# Side-chain replacements in a minibinder against a predicted phage recombinase

The target is a predicted RecA/RadA-family phage recombinase from Pseudomonas, or possibly one domain of it.

Target sequence: MATNYIEDGESLTLIAPAGGVVSGVPLAINTLMVVPLTTAAEGETFAGKPNGVWKLGCTAGLKAGVKVSLKAGALVADGTASSVPFGKLTADEAGGYAPALLIQQ

Starting binder sequence: DSEEEREERRLAEVVRRNLRREFEDFARRGDRPAMEILLAYARYNHRLYRRAGAPAYTEMLLELVRLFERRLQ

In silico complex, binder last:
């Protein structure tokens, strides 16, 4: 029996970093990319998802299957300066938004 | 304008729209604590991008801070 088990990891209990967190707006805690399920002030606990498909703001023209990164709360082409890898689009960008699968690096 | 400046303005507009939508959603639900957290979020990121020298993001976030402050008076 594994005595070091904590939780399934489907939802994480985390501490909001400087600036706080906003429900549905992804952030990186170092290299851990998460999407908050709750809105919380800096220093408060929040529930964050480390996986899933999320409808997020996205730059124009990105296509299903391309690798995307996060910059300023929106998805950009992978390799964009000052961005952090997020995952991949599951459909084309349309109307400034796209669904993206969160894939931990 | 350089291509980089145009791209920064396009992305800033996407981010502006998304943050404003989140704020209005909180307002519709009457969730004032969440609105105040989003204001603090915008203030923090305004300072961050001002220090980083990203003018389109800086201007966009300052506009949102002022808008959110007015709505929370």
């Amino acid at each position: 029996m594994a005595t070091n088990y904590i939780e399934d990891g489907e939802s994480l209990t985390l501490i909001a970093p400087a600036g706080g967190v906003v429900s549905g707006v992804p952030l990186a805690i170092n290299t851990l990319m998460v999407v908050p399920l709750t809105t919380a002030a800096e220093g408060e606990t929040f529930a964050g998802k480390p996986n899933g498909v999320w409808k997020l703001g996205c730059t124009a023209g990105l296509k299903a299957g391309v690798k995307v990164s996060l910059k300023a709360g929106a998805l950009v082409a992978d390799g964009t300066a000052s961005s952090v890898p997020f995952g991949k689009l599951t459909a084309d960008e349309a109307g400034g938004y796209a669904p993206a699968l969160l894939i931990q690096q | 304008d350089s291509e980089e400046e145009r791209e920064e303005r396009r992305l800033a507009e996407v981010v502006r729209r998304n943050l404003r939508r989140e704020f209005e959603d909180f307002a519709r639900r009457g969730d004032r604590p969440a609105m105040e957290i989003l204001l603090a979020y915008a203030r923090y990121n305004h300072r961050l991008y001002r220090r980083a020298g990203a003018p389109a993001y800086t201007e966009m976030l300052l506009e949102l801070v002022r808008l959110f402050e007015r709505r929370l008076q």

All structures and outcomes here are computed rather than measured, so read them as plausible estimates.

## Variant 1

Problem: In the starting binder, our first reference, Arg17 grazes target Gly95 and Gly96. What does Arg17→Gln do?

Solution: The variant ranks higher and becomes the reference. Gln17 lightly touches target Tyr97. A shorter, neutral side chain may sit more easily here in this design, though such faint contacts explain little.

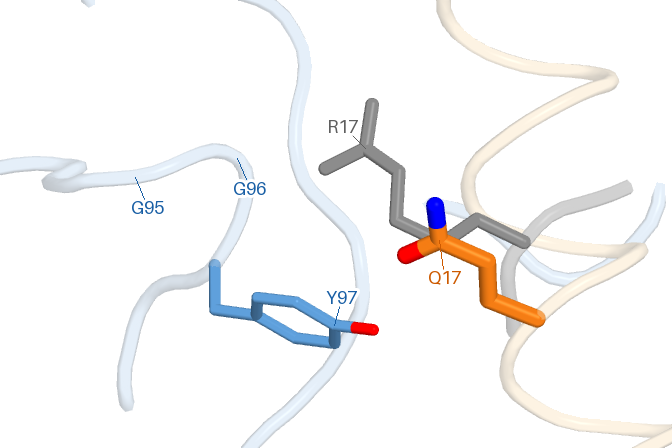
Arg17→Gln beside target Gly95, Gly96 and Tyr97, with the old side chain gray, the new one orange and target residues blue. These views use one predicted model apiece and draw its polar contacts as dashes; the text counts only contacts that most of the models share.

## Variant 2

Problem: Binder Glu7 hydrogen-bonds to target Thr59 and the Ala60 backbone, while binder Tyr41 rests on target Val22. How does Glu7→Gly + Tyr41→Phe compare?

Solution: It ranks lower, so the reference stays. Phe41 keeps the Val22 contact, but Gly7 has no lasting partner. Lost hydrogen bonds and glycine's poor helix propensity are plausible causes, although removing the tyrosine hydroxyl could also contribute.

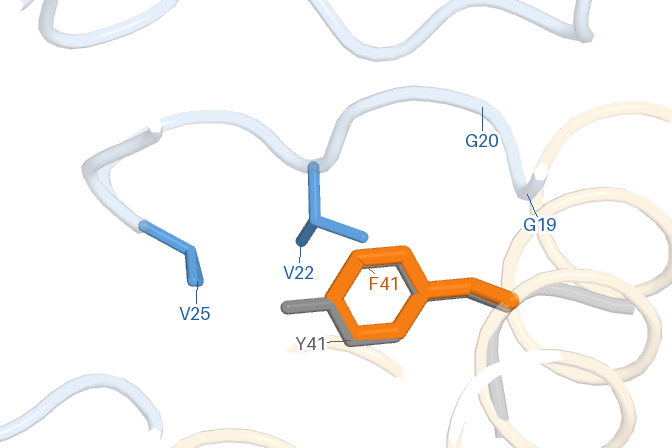
Tyr41→Phe with target Gly19, Gly20, Val22 and Val25.

## Variant 3

Problem: Binder Leu11, in helix 1, lies against target Thr59. What follows from Leu11→Ile?

Solution: The modelled interaction gets weaker, and leucine is retained. Ile11 meets target Val76 instead. Isoleucine is similarly hydrophobic but branches closer to the backbone, so shape probably matters here.

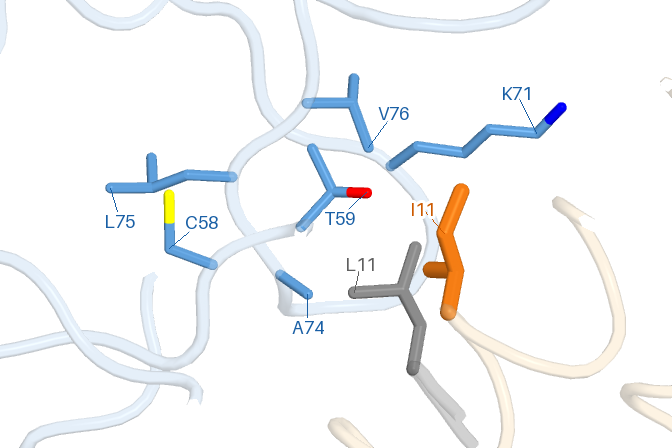
Leu11→Ile among target Thr59, Lys71, Ala74 and Val76.

## Variant 4

Problem: Binder Glu7 leans on target Thr59, hydrogen-bonding to it and to the Ala60 backbone. What happens with Glu7→Met alone?

Solution: This variant ranks far lower and is dropped. Met7 only brushes target Thr80. Methionine cannot reproduce the carboxylate's hydrogen bonds, which appear to steady the start of helix 1 in this reference.

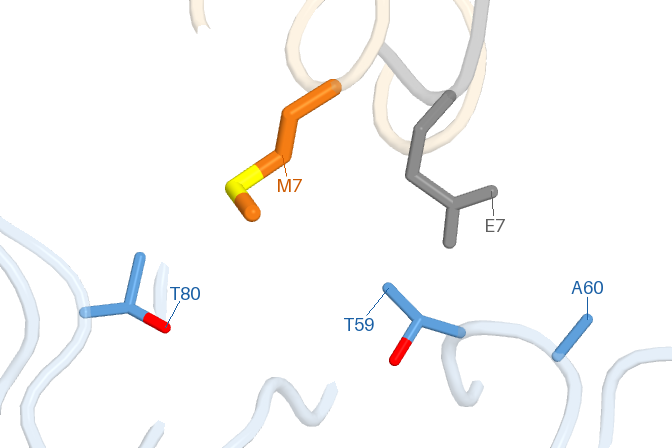
Glu7→Met with target Thr59, Ala60 and Thr80.

## Variant 5

Problem: Binder Tyr41 in helix 2 contacts target Val22, and binder Tyr57 in helix 3 contacts target Ala72. Where does Tyr41→Gln + Tyr57→Trp rank?

Solution: It ranks lower, leaving the reference in place. Gln41 meets target Gly19 and hydrogen-bonds to the Gly20 backbone, while Trp57 lies against target Lys71. The binder shifts: its Glu8 gains a salt bridge to Lys71, but its Glu7 and Asn18 lose hydrogen bonds to target Thr59 and Tyr97, respectively. The new contacts apparently fail to offset those lost.

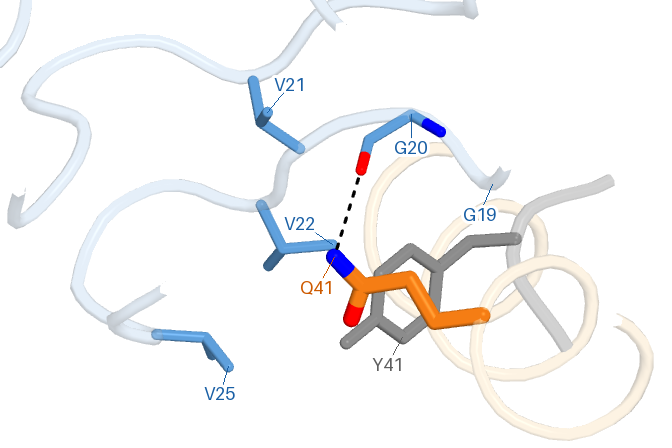
Tyr41→Gln near target Gly19, Gly20, Val21, Val22 and Val25.

## Variant 6

Problem: In binder helix 2, Ala40 skims target Gly19, and binder Tyr44 covers target Ala18 and Gly19. What is the effect of Ala40→Leu + Tyr44→His?

Solution: The modelled interaction gets far weaker, and neither replacement is kept. Both positions retain their partners, so the contacts do not explain the drop. Histidine may cover this patch of small residues less well, or leucine may crowd it.

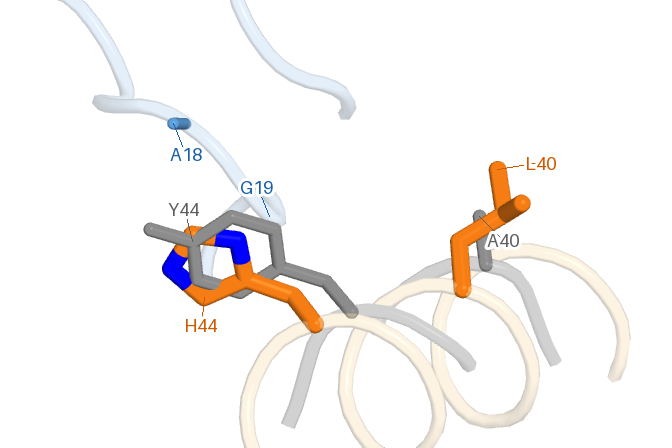
Ala40→Leu + Tyr44→His beside target Ala18 and Gly19.

## Variant 7

Problem: Binder Glu7 hydrogen-bonds to target Thr59 and Ala60, while binder Tyr44 sits over target Ala18 and Gly19. How does Glu7→Leu + Tyr44→Leu fare?

Solution: It ranks far lower and is set aside. The binder cannot be placed reliably, so its new contacts are unknown. Leucine offers neither a carboxylate nor a flat ring, and either absence could matter.

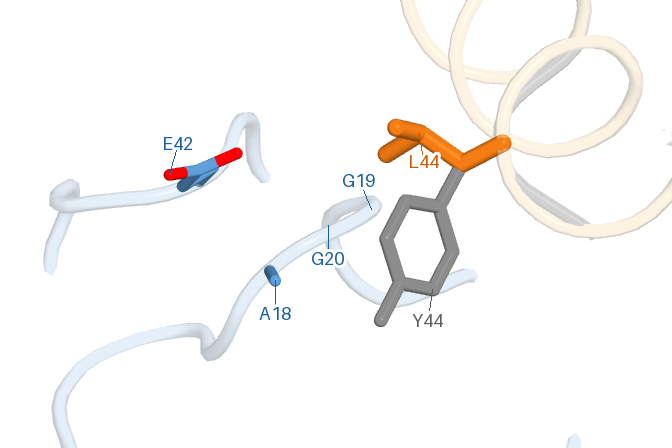
Tyr44→Leu, overlaid on the reference pose, with target Ala18, Gly19, Gly20 and Glu42.

## Variant 8

Problem: Binder Leu38, in helix 2, presses against target Val22. What does Leu38→Glu do?

Solution: The modelled interaction becomes much weaker, so leucine stays. No dependable bound arrangement emerges. Burying a carboxylate against valine would strip away its water without supplying a polar partner, which probably explains the loss.

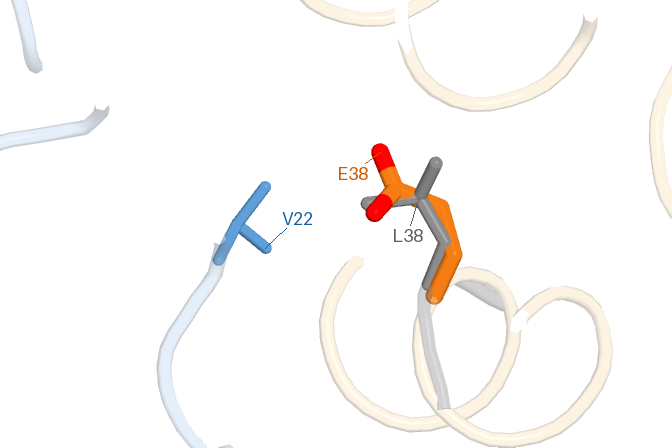
Leu38→Glu, overlaid on the reference pose, beside target Val22.

## Variant 9

Problem: Binder Tyr49, further along helix 2, rests on target Ala72. How does Tyr49→Lys compare?

Solution: Lysine ranks far lower, and the reference holds. The binder's position on the target becomes uncertain. A flexible, charged chain is likely a poor substitute for a ring against alanine, and nearby target Lys71 might repel it.

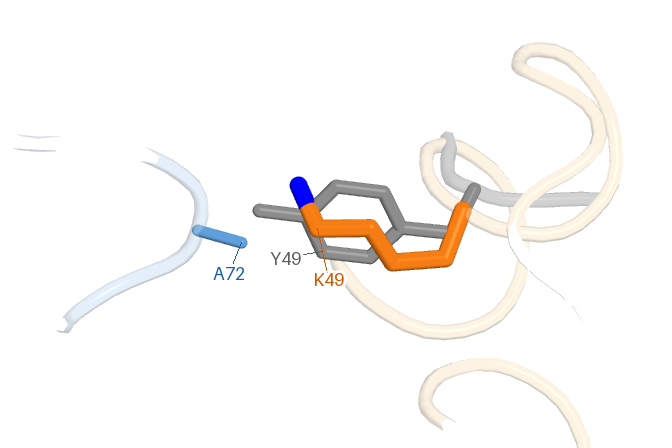
Tyr49→Lys beside target Ala72.

## Variant 10

Problem: Binder Arg10 lies along target Thr59 and Ala60, and binder Tyr49 meets target Ala72. What results from Arg10→Ala + Tyr49→Phe?

Solution: The modelled interaction gets weaker, and the pair is discarded. Phe49 still meets Ala72, but Ala10 loses regular contact, and binder Asn18 no longer hydrogen-bonds to target Tyr97. The cost could come from shortening residue 10, removing the hydroxyl at 49, or both.

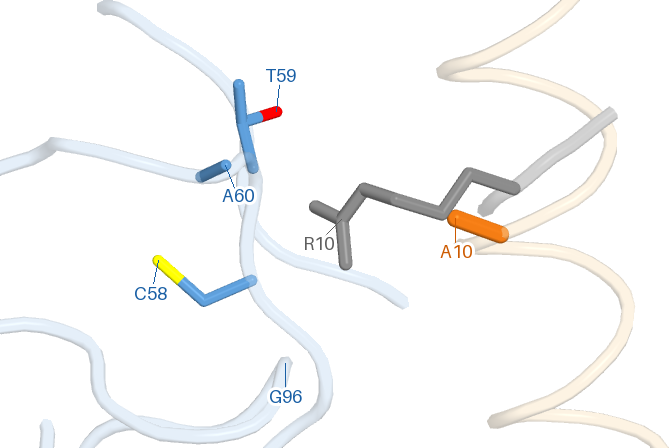
Arg10→Ala with target Cys58, Thr59, Ala60 and Gly96.

## Variant 11

Problem: Binder Glu7 hydrogen-bonds to target Thr59 and Ala60, while binder Val14 nestles against target Gly57 and Tyr97. Where does Glu7→Tyr + Val14→His rank?

Solution: It ranks far lower than the reference, which stays. The predicted placement is too uncertain to assign contacts. Tyrosine may forfeit glutamate's hydrogen bonds, and histidine may be too bulky or polar for valine's place.

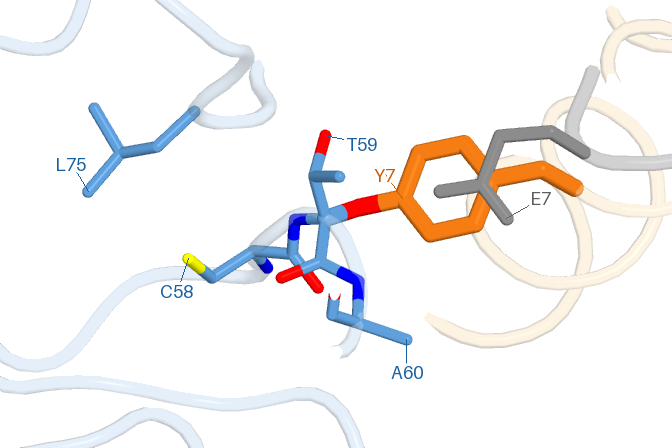
Glu7→Tyr with target Cys58, Thr59, Ala60 and Leu75.

## Variant 12

Problem: Binder Pro33, in helix 2, has no consistent target partner, and binder Tyr57 touches target Ala72. What happens with Pro33→Arg + Tyr57→Leu?

Solution: The modelled interaction gets far stronger, making this the reference. Arg33 forms a salt bridge with target Glu44, and Leu57 keeps the Ala72 contact. Binder Leu11 gains target Lys71 and Val76, while binder Val14 trades target Tyr97 for Cys58. Binder Glu7 and Asn18 lose their hydrogen bonds to target Thr59 and Tyr97, so these seem dispensable here. The charge pair may drive the gain, or the smaller leucine may let helix 1 settle differently; neither is tested alone.

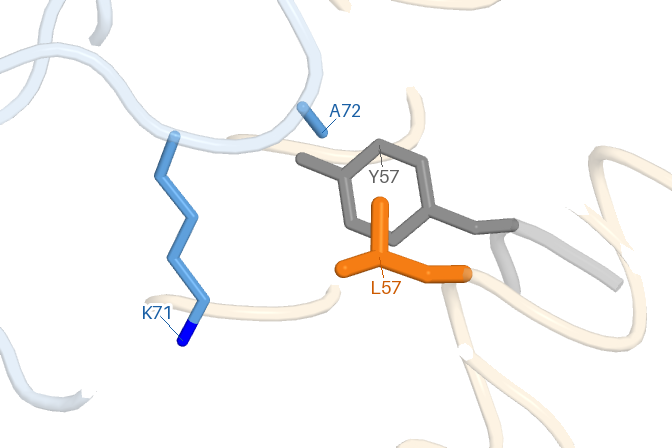
Tyr57→Leu beside target Lys71 and Ala72.

## Variant 13

Problem: Binder Glu22, in helix 1, just reaches target Ser23 and Val25, while binder Ala54, in a loop, makes no persistent contact. How does Glu22→Ile + Ala54→Glu fare?

Solution: It ranks higher and takes over as the reference. Ile22 grazes target Val22 and Val25, and Glu54 forms a salt bridge with target Lys71. Binder Gln17 now hydrogen-bonds to the target Gly95 backbone and leans on target Tyr97, to which binder Asn18 regains its hydrogen bond. Both replacements plausibly help, one matching a nonpolar patch and the other complementing a charge.

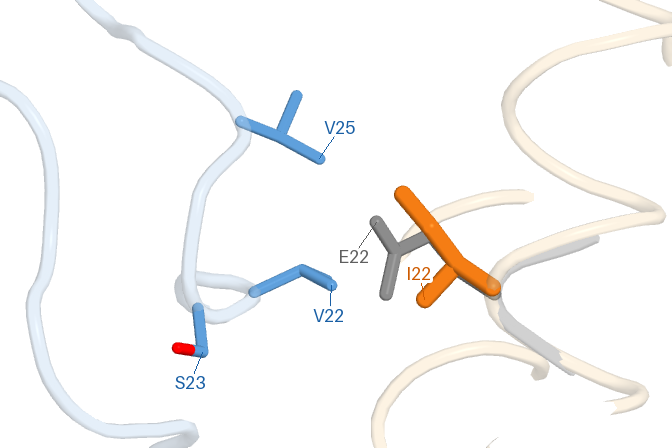
Glu22→Ile with target Val22, Ser23 and Val25.

## Variant 14

Problem: Binder Leu11 sits among target Thr59, Lys71 and Val76, and binder Tyr44 covers target Ala18 and Gly19. What does Leu11→Ala + Tyr44→Ser do?

Solution: The variant ranks much lower and is not carried forward. Ala11 only skims Thr59 and Val76, while Ser44 hydrogen-bonds to the Ala18 backbone. Other hydrogen bonds appear, but binder Gln17 and Asn18 lose theirs to target Gly95 and Tyr97. The new polar contacts probably cannot make up for so much lost packing.

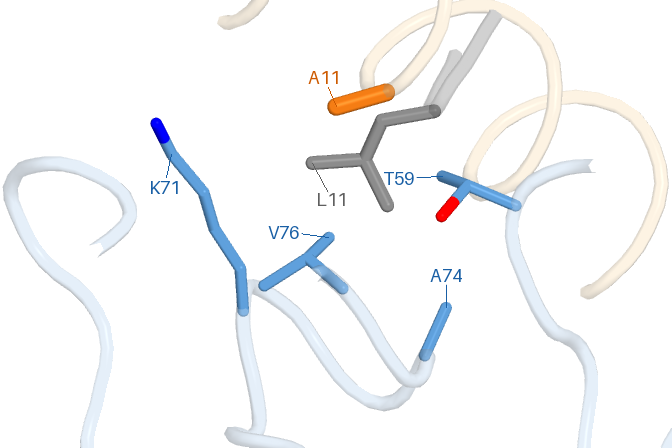
Leu11→Ala among target Thr59, Lys71, Ala74 and Val76.

## Variant 15

Problem: Binder Gln17 hydrogen-bonds to the target Gly95 backbone and contacts Tyr97, while binder Ala40 brushes target Gly19. How does Gln17→Arg + Ala40→Ser compare?

Solution: The ranking is about level, and the reference stays. Arg17 lightly touches target Gly95, Gly96 and Tyr97. Ser40 still brushes Gly19, which gains a backbone-to-backbone hydrogen bond with binder Tyr41. Glutamine's earlier advantage may depend on its surroundings, or the new bond may offset its removal.

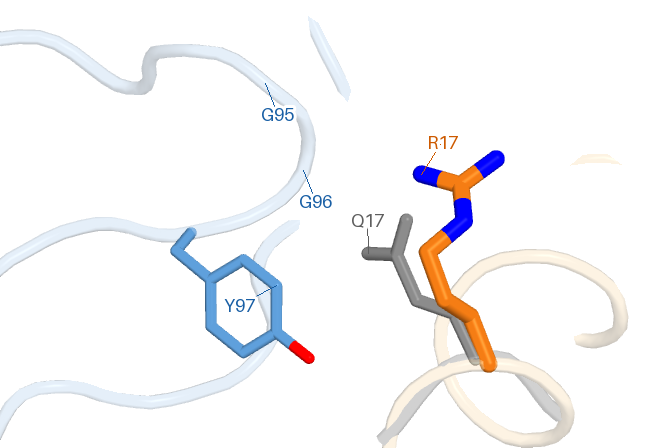
Gln17→Arg beside target Gly95, Gly96 and Tyr97.

## Variant 16

Problem: Binder Arg10 now only grazes target Thr59, and binder Val14 fits against target Gly57, Cys58 and Thr59. What follows from Arg10→Tyr + Val14→Ile?

Solution: The modelled interaction is essentially unchanged, so the reference is kept. Tyr10 lies on target Thr59 and Ala60, and Ile14 on target Gly57 and Thr59. Binder Gln17 and Asn18 lose their hydrogen bonds to target Gly95 and Tyr97, perhaps cancelling any benefit from the added packing.

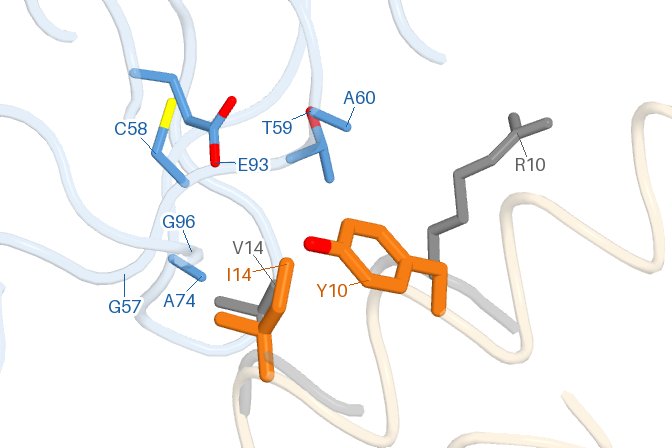
Arg10→Tyr + Val14→Ile near target Gly57, Cys58, Thr59 and Ala60.

## What the predictions favor

The best design is variant 13, which ranks far higher than the start and has a confidently predicted interface. It carries Arg17→Gln + Glu22→Ile + Pro33→Arg + Ala54→Glu + Tyr57→Leu.

Final binder sequence: DSEEEREERRLAEVVRQNLRRIFEDFARRGDRRAMEILLAYARYNHRLYRRAGEPALTEMLLELVRLFERRLQ

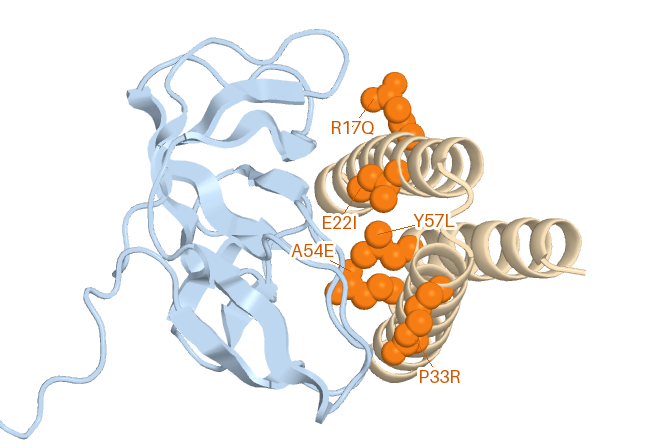
The whole final complex, with the target pale blue, the binder pale orange and side chains that differ from the start as orange spheres.

The predictions favor well-fitted nonpolar side chains on helix 1: leucine at binder position 11, against target Thr59, Lys71 and Val76, and valine or perhaps isoleucine at 14, against target Gly57. Binder Phe26, Leu38 and Tyr41 surround target Val22, and binder Ile37 covers target Thr39 to Ala41, though positions 26 and 37 are untested. Tyrosine appears to suit binder position 44, over target Ala18 and Gly19, and position 49, which joins binder Val15 and Leu57 at target Ala72.

Around this packing, the best design pairs charges: binder Arg33 with target Glu44, and binder Glu54 with target Lys71, each introduced alongside another replacement. Polar binder residues Gln17, Asn18 and Arg21 supply hydrogen bonds around target Gly95 and Tyr97.

The predictions disfavor isoleucine at binder position 11, glutamate at 38, lysine at 49, and shrinking 11 and 44 together. They also argue against replacing binder Glu7 while it hydrogen-bonds to target Thr59 and Ala60.